The target is a protein annotated as an excinuclease, and the sequence used here may represent a single domain of it.

Target sequence: MLNKKILLVAMLSAGFTATVQAADEVHHLNFKEAVDRAVADGTLDGSVKFYLSGTKSGGKVIQKDVVTNKKTNGFAKSAEDSCDWVLRSALIQMQNNAKAQGANAVTNIVSYFKSNETRSTTTYDCYKGTMMAGVTLKGDIVKF

The starting design was a helical minibinder of 87 residues: SDAELVAELEGLLREAVKLYAEQSGVDDAEDMVENARDVFREWLRRVGMRRVRSLSPLGVLLAFFRDLFRNGRFTREDFEFFKAVAQ

Here is the predicted structure of the unmutated complex.
């Protein structure tokens, strides 16, 4: 008899992973405030600066259009708490990627959910569902 | 005993939620597991152990997941995942 755990893993491997939809609610949250909190509490070390599209020009583009996609627990959590957490996770990955390439900034940042760009000079998009919160950001790794 | 049954149910719930978190790429699976357990314990208080003992352990989990879906707590995709685990 097929073990339910084995069947479940096979089914999930075949197609359920990307379809957990956090798109029930979109939250437009202040980007600078979230970055500033993450630097203040040591989540980010401050060595890499983050700029939404339209807020910083120049620098040498080392890698263009880098996509960062992160998901975190949203179950029994507010959008405010889970979105702040998942953004921090994305910022950490972008910081580490930029540092590994000798860069000190990520510029031209847009929300990039399901490959659709959403531009804002003040906010990022966080998608919150019952089980998960997620952000997808696209930006350029830049050295100034 | 009721305590032993609850522990068994919470163990099964933990396994289902861990699979969901791992398959979904969530970065804090233990936080999800703890929150799910708390929600489940509140649900158990509301439905009562008499009803719980009338069902198989997987049947209890199915009832829990179904109530979450009916109350708008799950997307259809989330419900289908947990329904498959409970069957």
């Amino acid at each position: 008899m097929l073990n339910k755990k084995i069947l479940l893993v096979a089914m999930l491997s075949a197609g359920f992973t990307a379809t957990v939809q956090a798109a029930d609610e979109v939250h437009h949250l202040n980007f600078k405030e979230a970055v500033d909190r993450a630097v203040a509490d040591g989540t980010l070390d401050g060595s890499v600066k983050f700029y939404l599209s339209g807020t910083k020009s120049g620098g040498k583009v080392i890698q263009k259009d880098v996509v960062t996609n992160k998901k975190t627990n949203g179950f029994a959590k507010s959008a405010e708490d889970s979105c702040d957490w998942v953004l921090r996770s994305a910022l950490i990955q972008m910081q580490n990627n930029a540092k590994a390439q000798g860069a000190n900034a990520v510029t031209n940042i847009v929300s990039y959910f399901k490959s659709n760009e959403t531009r804002s000079t003040t906010t990022y998009d966080c998608y919150k569902g019952t089980m998960m919160a997620g952000v997808t950001l696209k930006g350029d790794i830049v050295k100034f | 005993s009721d305590a032993e049954l609850v522990a068994e149910l919470e163990g099964l719930l933990r396994e289902a939620v861990k699979l969901y978190a791992e398959q979904s790429g969530v970065d804090d699976a233990e936080d999800m597991v703890e929150n799910a357990r708390d929600v489940f314990r509140e649900w158990l208080r509301r439905v009562g152990m008499r009803r719980v003992r009338s069902l198989s352990p997987l049947g209890v989990l199915l009832a829990f997941f179904r109530d979450l879906f009916r109350n708008g707590r799950f997307t259809r995709e989330d419900f289908e995942f947990f329904k498959a685990v409970a069957q």

The site on the target comprised a strand running from Lys70 to Asn73, the following loop with Phe75, Ala76 and Lys77, and a second segment bearing Met131 and Met132. Trp85 and Ser89 lay on a nearby helix. All structures and outcomes described here were predicted by computation, and none was measured in an assay. Each design was made from the baseline, the best binder up to that point, and compared with it.

## Design 1: Leu19Phe

With Leu19Phe, in the binder's first helix, the modelled interaction got weaker. Leucine had made no stable contact with the target, and the variant could not be placed reliably, so the contacts offered no explanation. The starting design remained the baseline.

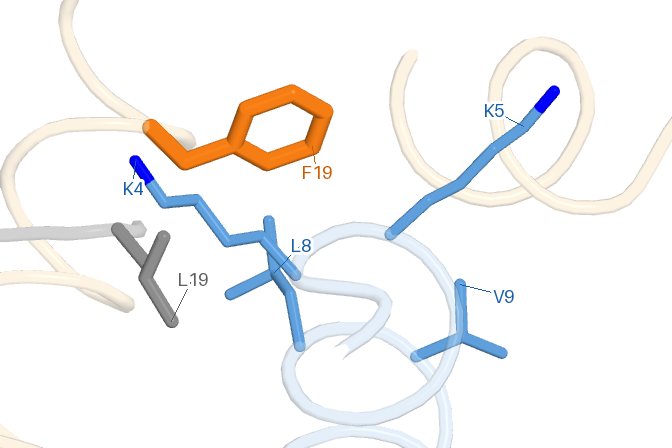
Leu19Phe, with the old side chain in gray, the new one in orange, and target residues Lys4, Lys5, Leu8 and Val9 in blue. The close-ups each come from a single predicted structure, whose polar contacts are dashed; the description keeps to bonds found in a majority of the models.

## Design 2: Phe74Ile

Phe74Ile, in the loop before the binder's fifth helix, had a large positive predicted effect and was carried forward. Both side chains rested against target Met131. Elsewhere, binder Leu68 gained contact with target Phe75, binder Glu15 and Val85 met target Leu2, and the backbone of binder Arg73 lost its hydrogen bond to target Thr130. The smaller, branched isoleucine may have let neighbouring nonpolar surfaces fit together more closely.

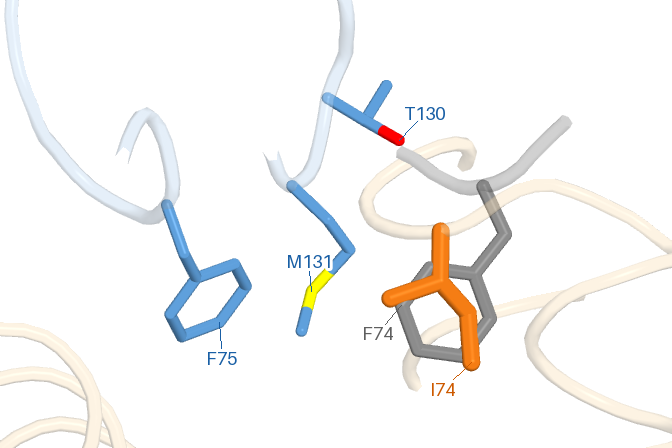
Phe74Ile with target Phe75, Thr130 and Met131.

## Design 3: Asp27Glu

Asp27Glu, in the loop after the binder's first helix, underperformed the new baseline in silico and was dropped. Glutamate preserved the backbone pairing with target Lys71 and a hydrogen bond to target Ser89, and added a salt bridge to target Lys70. However, it gave up aspartate's hydrogen bond and packing with target Thr72. The shorter acid apparently had a reach better matched to this strand.

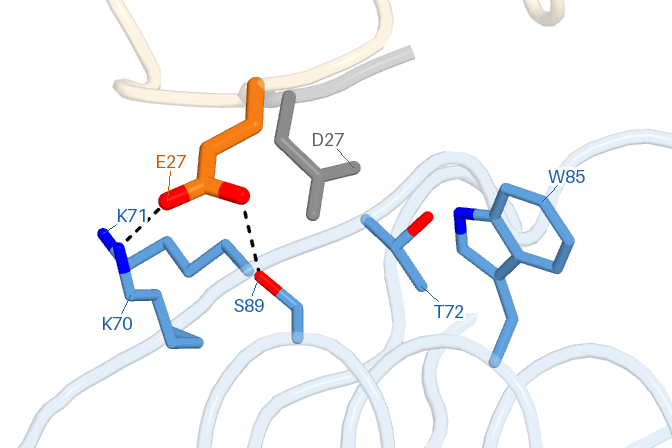
Asp27Glu with target Lys70, Lys71, Thr72 and Ser89.

## Design 4: Glu80Leu

Glu80Leu, in the fifth helix, left predicted binding essentially unchanged and was not kept. Glutamate had no regular partner on the target, and leucine only grazed target Phe16, probably burying too little surface to matter.

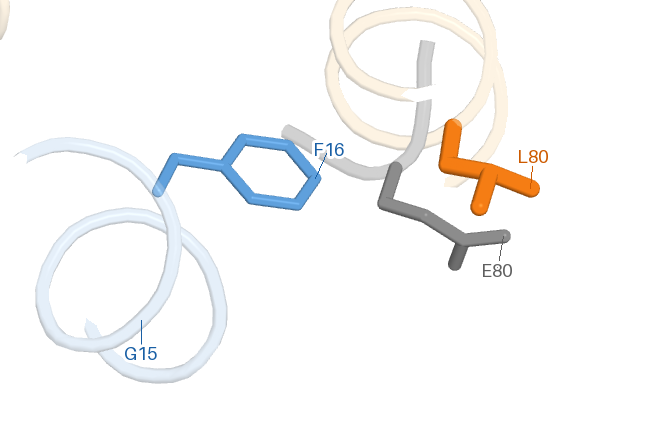
Glu80Leu with target Gly15 and Phe16.

## Design 5: Ser24Tyr/Ala36Phe

The modelled interaction grew stronger with Ser24Tyr/Ala36Phe, which became the baseline. In the binder's first helix, Tyr24 retained serine's backbone hydrogen bond to target Lys71 and its contact with target Met132, which binder Tyr20 now also touched. In the second helix, Ala36 had met only target Phe75, whereas Phe36 reached target Met131 as well.

Aromatic rings pack well against methionine and against each other, so fuller coverage of this hydrophobic patch was a plausible cause. Neither substitution was tested alone, and the credit could not be divided.

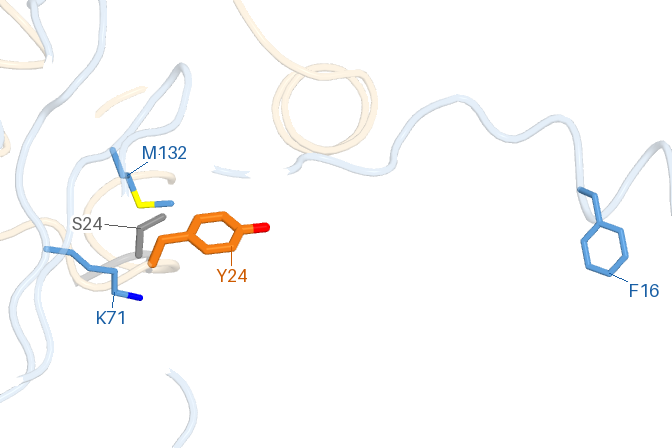
Ser24Tyr with target Phe16, Lys71 and Met132.

## Design 6: Tyr24Leu/Glu77Ile

Tyr24Leu/Glu77Ile underperformed by a wide margin in silico and was discarded. Binder Leu24 kept the contacts with target Lys71 and Met132. In the fifth helix, where Glu77 had been free of the target, isoleucine lay against target Phe113 and Tyr127. The binder shifted, bringing its first helix against target Leu7, Leu8 and Met11, while its Met32 left target Met131 and its Ile74 left target Phe75. Either substitution, or both, could have favored this displacement.

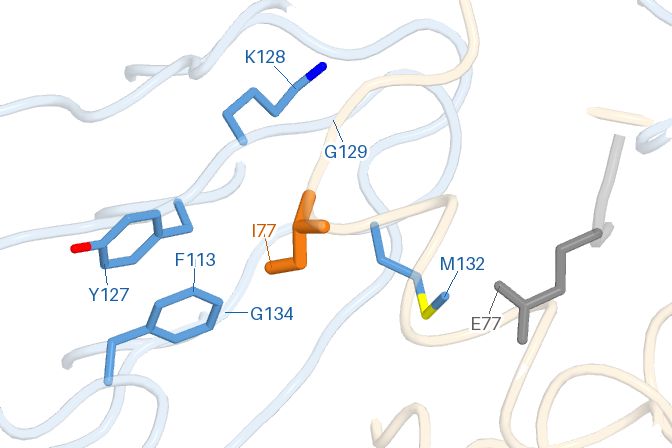
Glu77Ile with target Phe113 and Tyr127, the old binder superimposed on the new pose.

## Design 7: Asp28Ala/Arg76Glu

The predicted effect of Asp28Ala/Arg76Glu was neutral, and the baseline stood. Asp28, in the binder's first loop, had leaned on target Trp85, while alanine only brushed target Thr72, Asn73 and Trp85. Position 76, in the fifth helix, made no lasting contact with either charge. Unless their effects cancelled, neither original side chain seemed to contribute much.

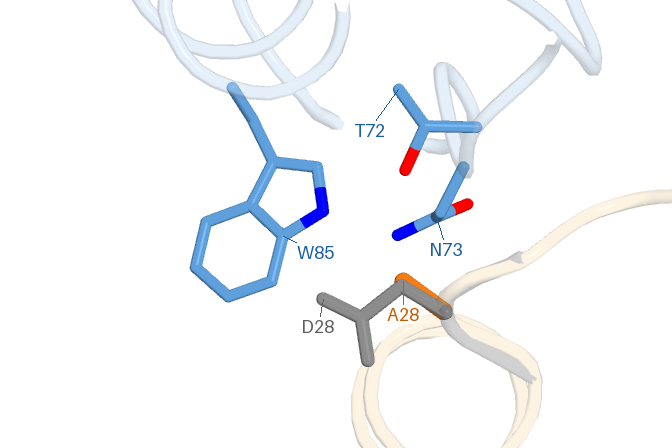
Asp28Ala with target Thr72, Asn73 and Trp85, the old binder superimposed on the new pose.

## Design 8: Glu77Met

Glu77Met performed about as well as the baseline in silico and was not adopted. Methionine gave this previously unengaged fifth-helix position a contact with target Thr17, outside the main site, while binder Asp28 lost its contact with target Trp85. Both contacts may have been minor, or they may have offset each other.

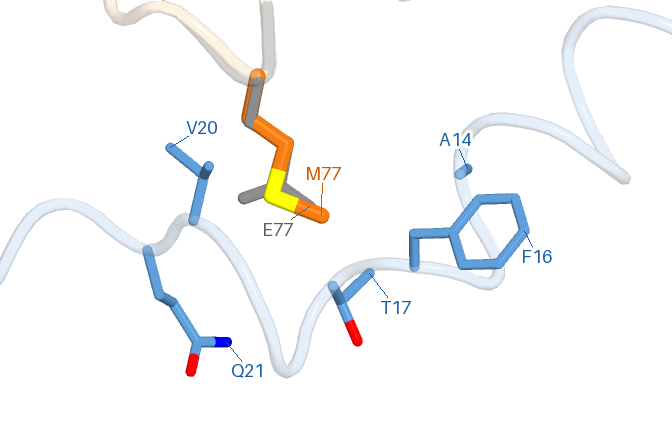
Glu77Met with target Phe16, Thr17 and Val20, the old binder superimposed on the new pose.

## Design 9: Asp27Trp

Asp27Trp weakened the modelled interaction and was set aside. The binder loop still paired with the backbone of target Lys71, and the indole lay against target Thr72 and Ser89, but aspartate's hydrogen bonds to both were gone. Binder Asp28 moved from target Trp85 to form hydrogen bonds with target Thr72 and Asn73. Bulk seemed a poor replacement for a small carboxylate able to accept bonds from two hydroxyl-bearing residues.

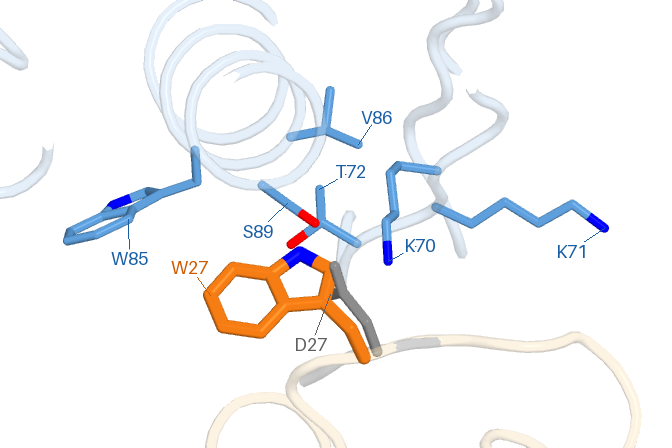
Asp27Trp with target Lys71, Thr72, Trp85 and Ser89.

## Design 10: Asn35Met

Asn35Met, in the second helix, made no appreciable difference to predicted binding, so asparagine stayed. Methionine lost the hydrogen bond to the backbone of target Phe75, kept contact with target Ala76 and extended to target Lys77. The added packing may have compensated for the missing polar bond.

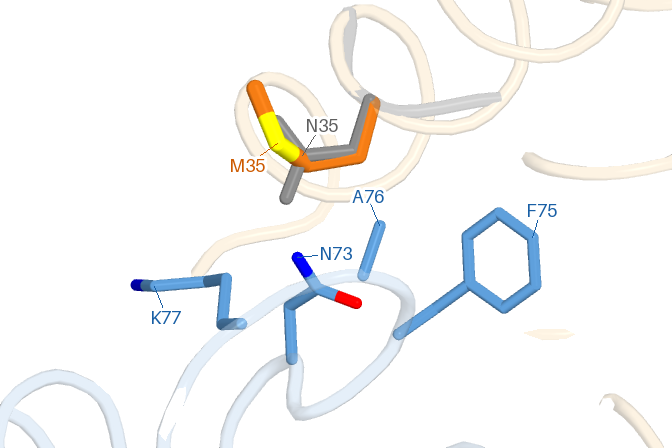
Asn35Met with target Phe75, Ala76 and Lys77, the old binder superimposed on the new pose.

## Design 11: Tyr20Met

The predicted effect of Tyr20Met, in the first helix, was strongly negative, and tyrosine was retained. The ring had spanned target Met131 and Met132, but methionine reached only Met131. The binder changed position, and its Ile74 and Phe82 both lost target Met131, although its Tyr24 gained that contact. A broad, rigid ring probably helped to seat the surrounding hydrophobic cluster in a way that a flexible chain could not.

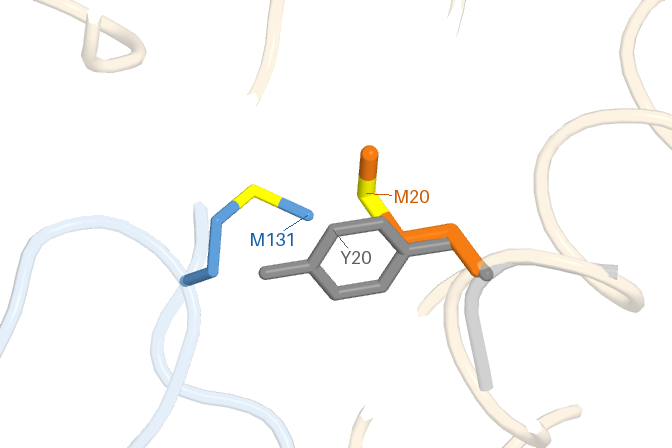
Tyr20Met with target Met131, the old binder superimposed on the new pose.

## Design 12: Asp78Trp

Asp78Trp, in the fifth helix, made the modelled interaction much weaker and was rejected. Tryptophan touched target Met131, as aspartate had, but the binding pose moved. Binder Phe82 came away from that methionine, and binder Asp27 no longer packed against target Thr72. The space around target Met131 was already shared among several binder side chains, and an indole was probably too large for it.

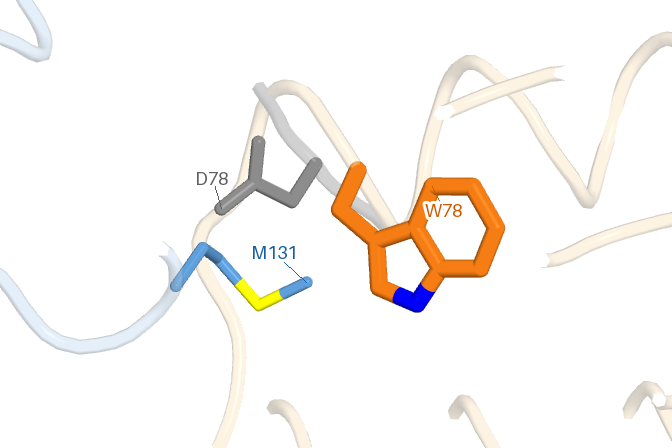
Asp78Trp with target Met131, the old binder superimposed on the new pose.

## Design 13: Asp27Leu/Phe36Tyr

Asp27Leu/Phe36Tyr greatly underperformed the baseline in silico and went no further. No reliable arrangement of the complex emerged, so the new contacts were unknown. Leucine could not have supplied the side-chain hydrogen bonds of binder Asp27 to target Thr72 and Ser89. Tyrosine added a hydroxyl to a ring that had faced the nonpolar target residues Phe75 and Met131. Either change might have been costly.

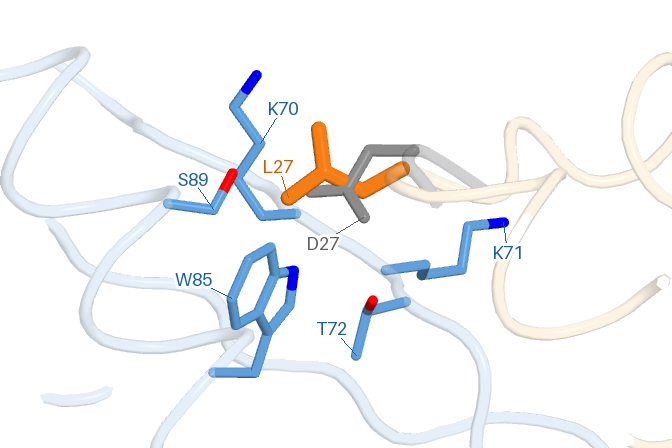
Asp27Leu with target Lys71, Thr72 and Ser89, the variant superimposed on the earlier design's pose.

## Design 14: Val39Ala/Ser54Arg

With Val39Ala/Ser54Arg the modelled interaction held about level, and neither substitution was kept. In the second helix, alanine still touched target Phe75 as valine had, and binder Arg73 gained contact with the same ring, perhaps making up for the smaller side chain. Position 54, in the third helix, had no consistent contact before or after.

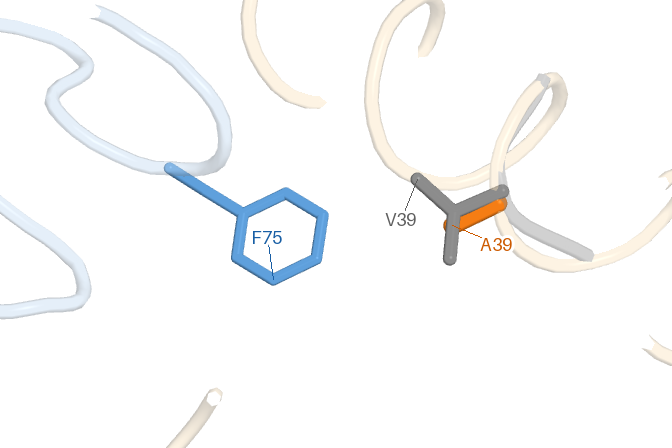
Val39Ala with target Phe75, the old binder superimposed on the new pose.

## Design 15: Met32Thr

Met32Thr, in the second helix, had a negative predicted effect and was not carried forward. Methionine had stretched between target Asn73 and Met131. Threonine stayed against Asn73 and added a hydrogen bond to it, but fell short of Met131. Binder Asp27 also lost its hold on target Thr72, and binder Asp28 left target Trp85. The long nonpolar chain may therefore have supported both the hydrophobic cluster and the adjacent loop.

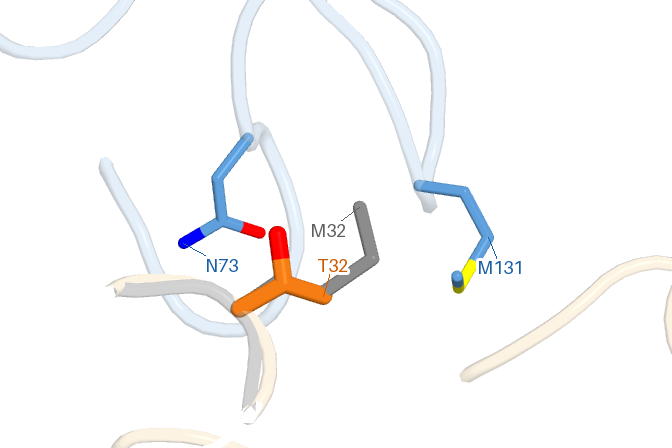
Met32Thr with target Asn73 and Met131, the old binder superimposed on the new pose.

## Design 16: Arg76Ala

Arg76Ala roughly matched the baseline in silico and did not replace it. Neither side chain at this fifth-helix position engaged the target steadily, in keeping with the neutral result of the design containing Arg76Glu.

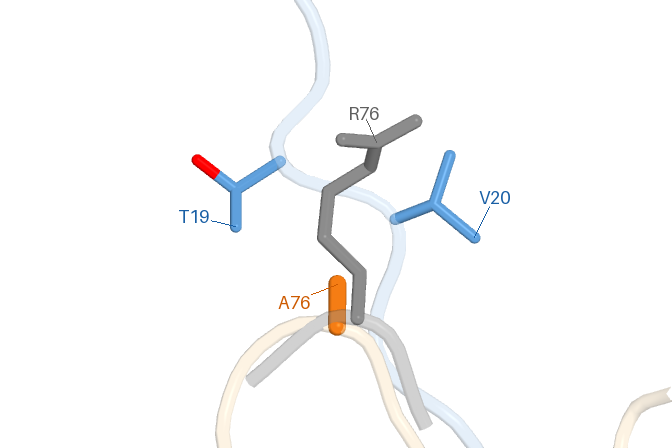
Arg76Ala with target Thr19 and Val20.

## Design 17: Glu77His

Predicted binding hardly changed with Glu77His, and the baseline was kept. Histidine made only glancing contact with target Val20, where glutamate had had no stable partner. Together with Glu77Met, this suggested a tolerant position at the edge of the interface.

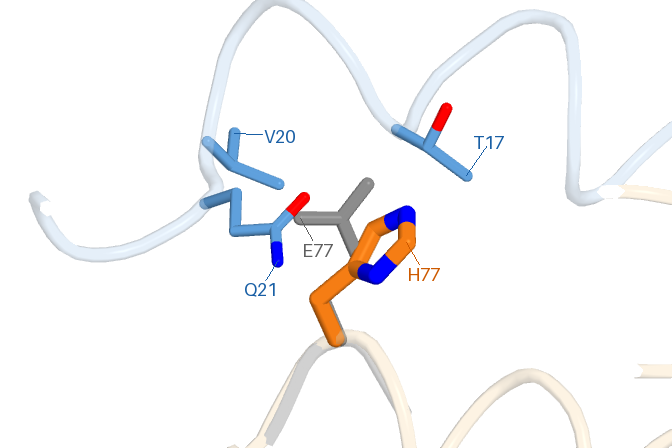
Glu77His with target Thr17, Val20 and Gln21, the old binder superimposed on the new pose.

## The best design and the target's preferences

The best binder was design 5, which carried Ser24Tyr/Ala36Phe/Phe74Ile. It far outperformed the starting design in silico, and its interface was predicted with confidence.

Final sequence: SDAELVAELEGLLREAVKLYAEQYGVDDAEDMVENFRDVFREWLRRVGMRRVRSLSPLGVLLAFFRDLFRNGRITREDFEFFKAVAQ

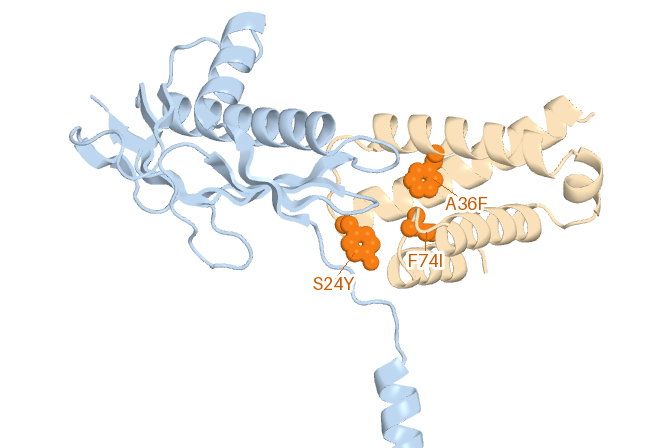
The whole final complex, with the target in pale blue, the binder in pale orange, and side chains that differ from the start as orange spheres.

The predictions favored a closely fitted hydrophobic surface over target Phe75, Met131 and Met132. On the binder, this meant tyrosine at position 20 spanning both methionines, a long nonpolar chain at 32, and isoleucine in preference to phenylalanine at 74. Aromatic residues at 24 and 36 were favored as a pair, with binder Leu68 and Phe82 completing the cluster. Beside it, the predictions preferred aspartate at binder position 27, pairing with the backbone of target Lys71 and hydrogen bonding to target Thr72 and Ser89. Binder Asp31 bonded to target Asn73 and Lys77 but was never varied.

The models argued against a longer or bulkier residue at binder position 27, loss of the ring at 20, a short polar residue at 32, and a large ring at 78. Tyr24Leu/Glu77Ile and Leu19Phe were also disfavored, for less certain reasons. The remaining substitutions at 28, 35, 39, 54, 76, 77 and 80 made little predicted difference. Overall, the predictions rewarded a fit that covered the hydrophobic patch while preserving the neighbouring hydrogen bonds, and gave little for extra contacts at the periphery alone.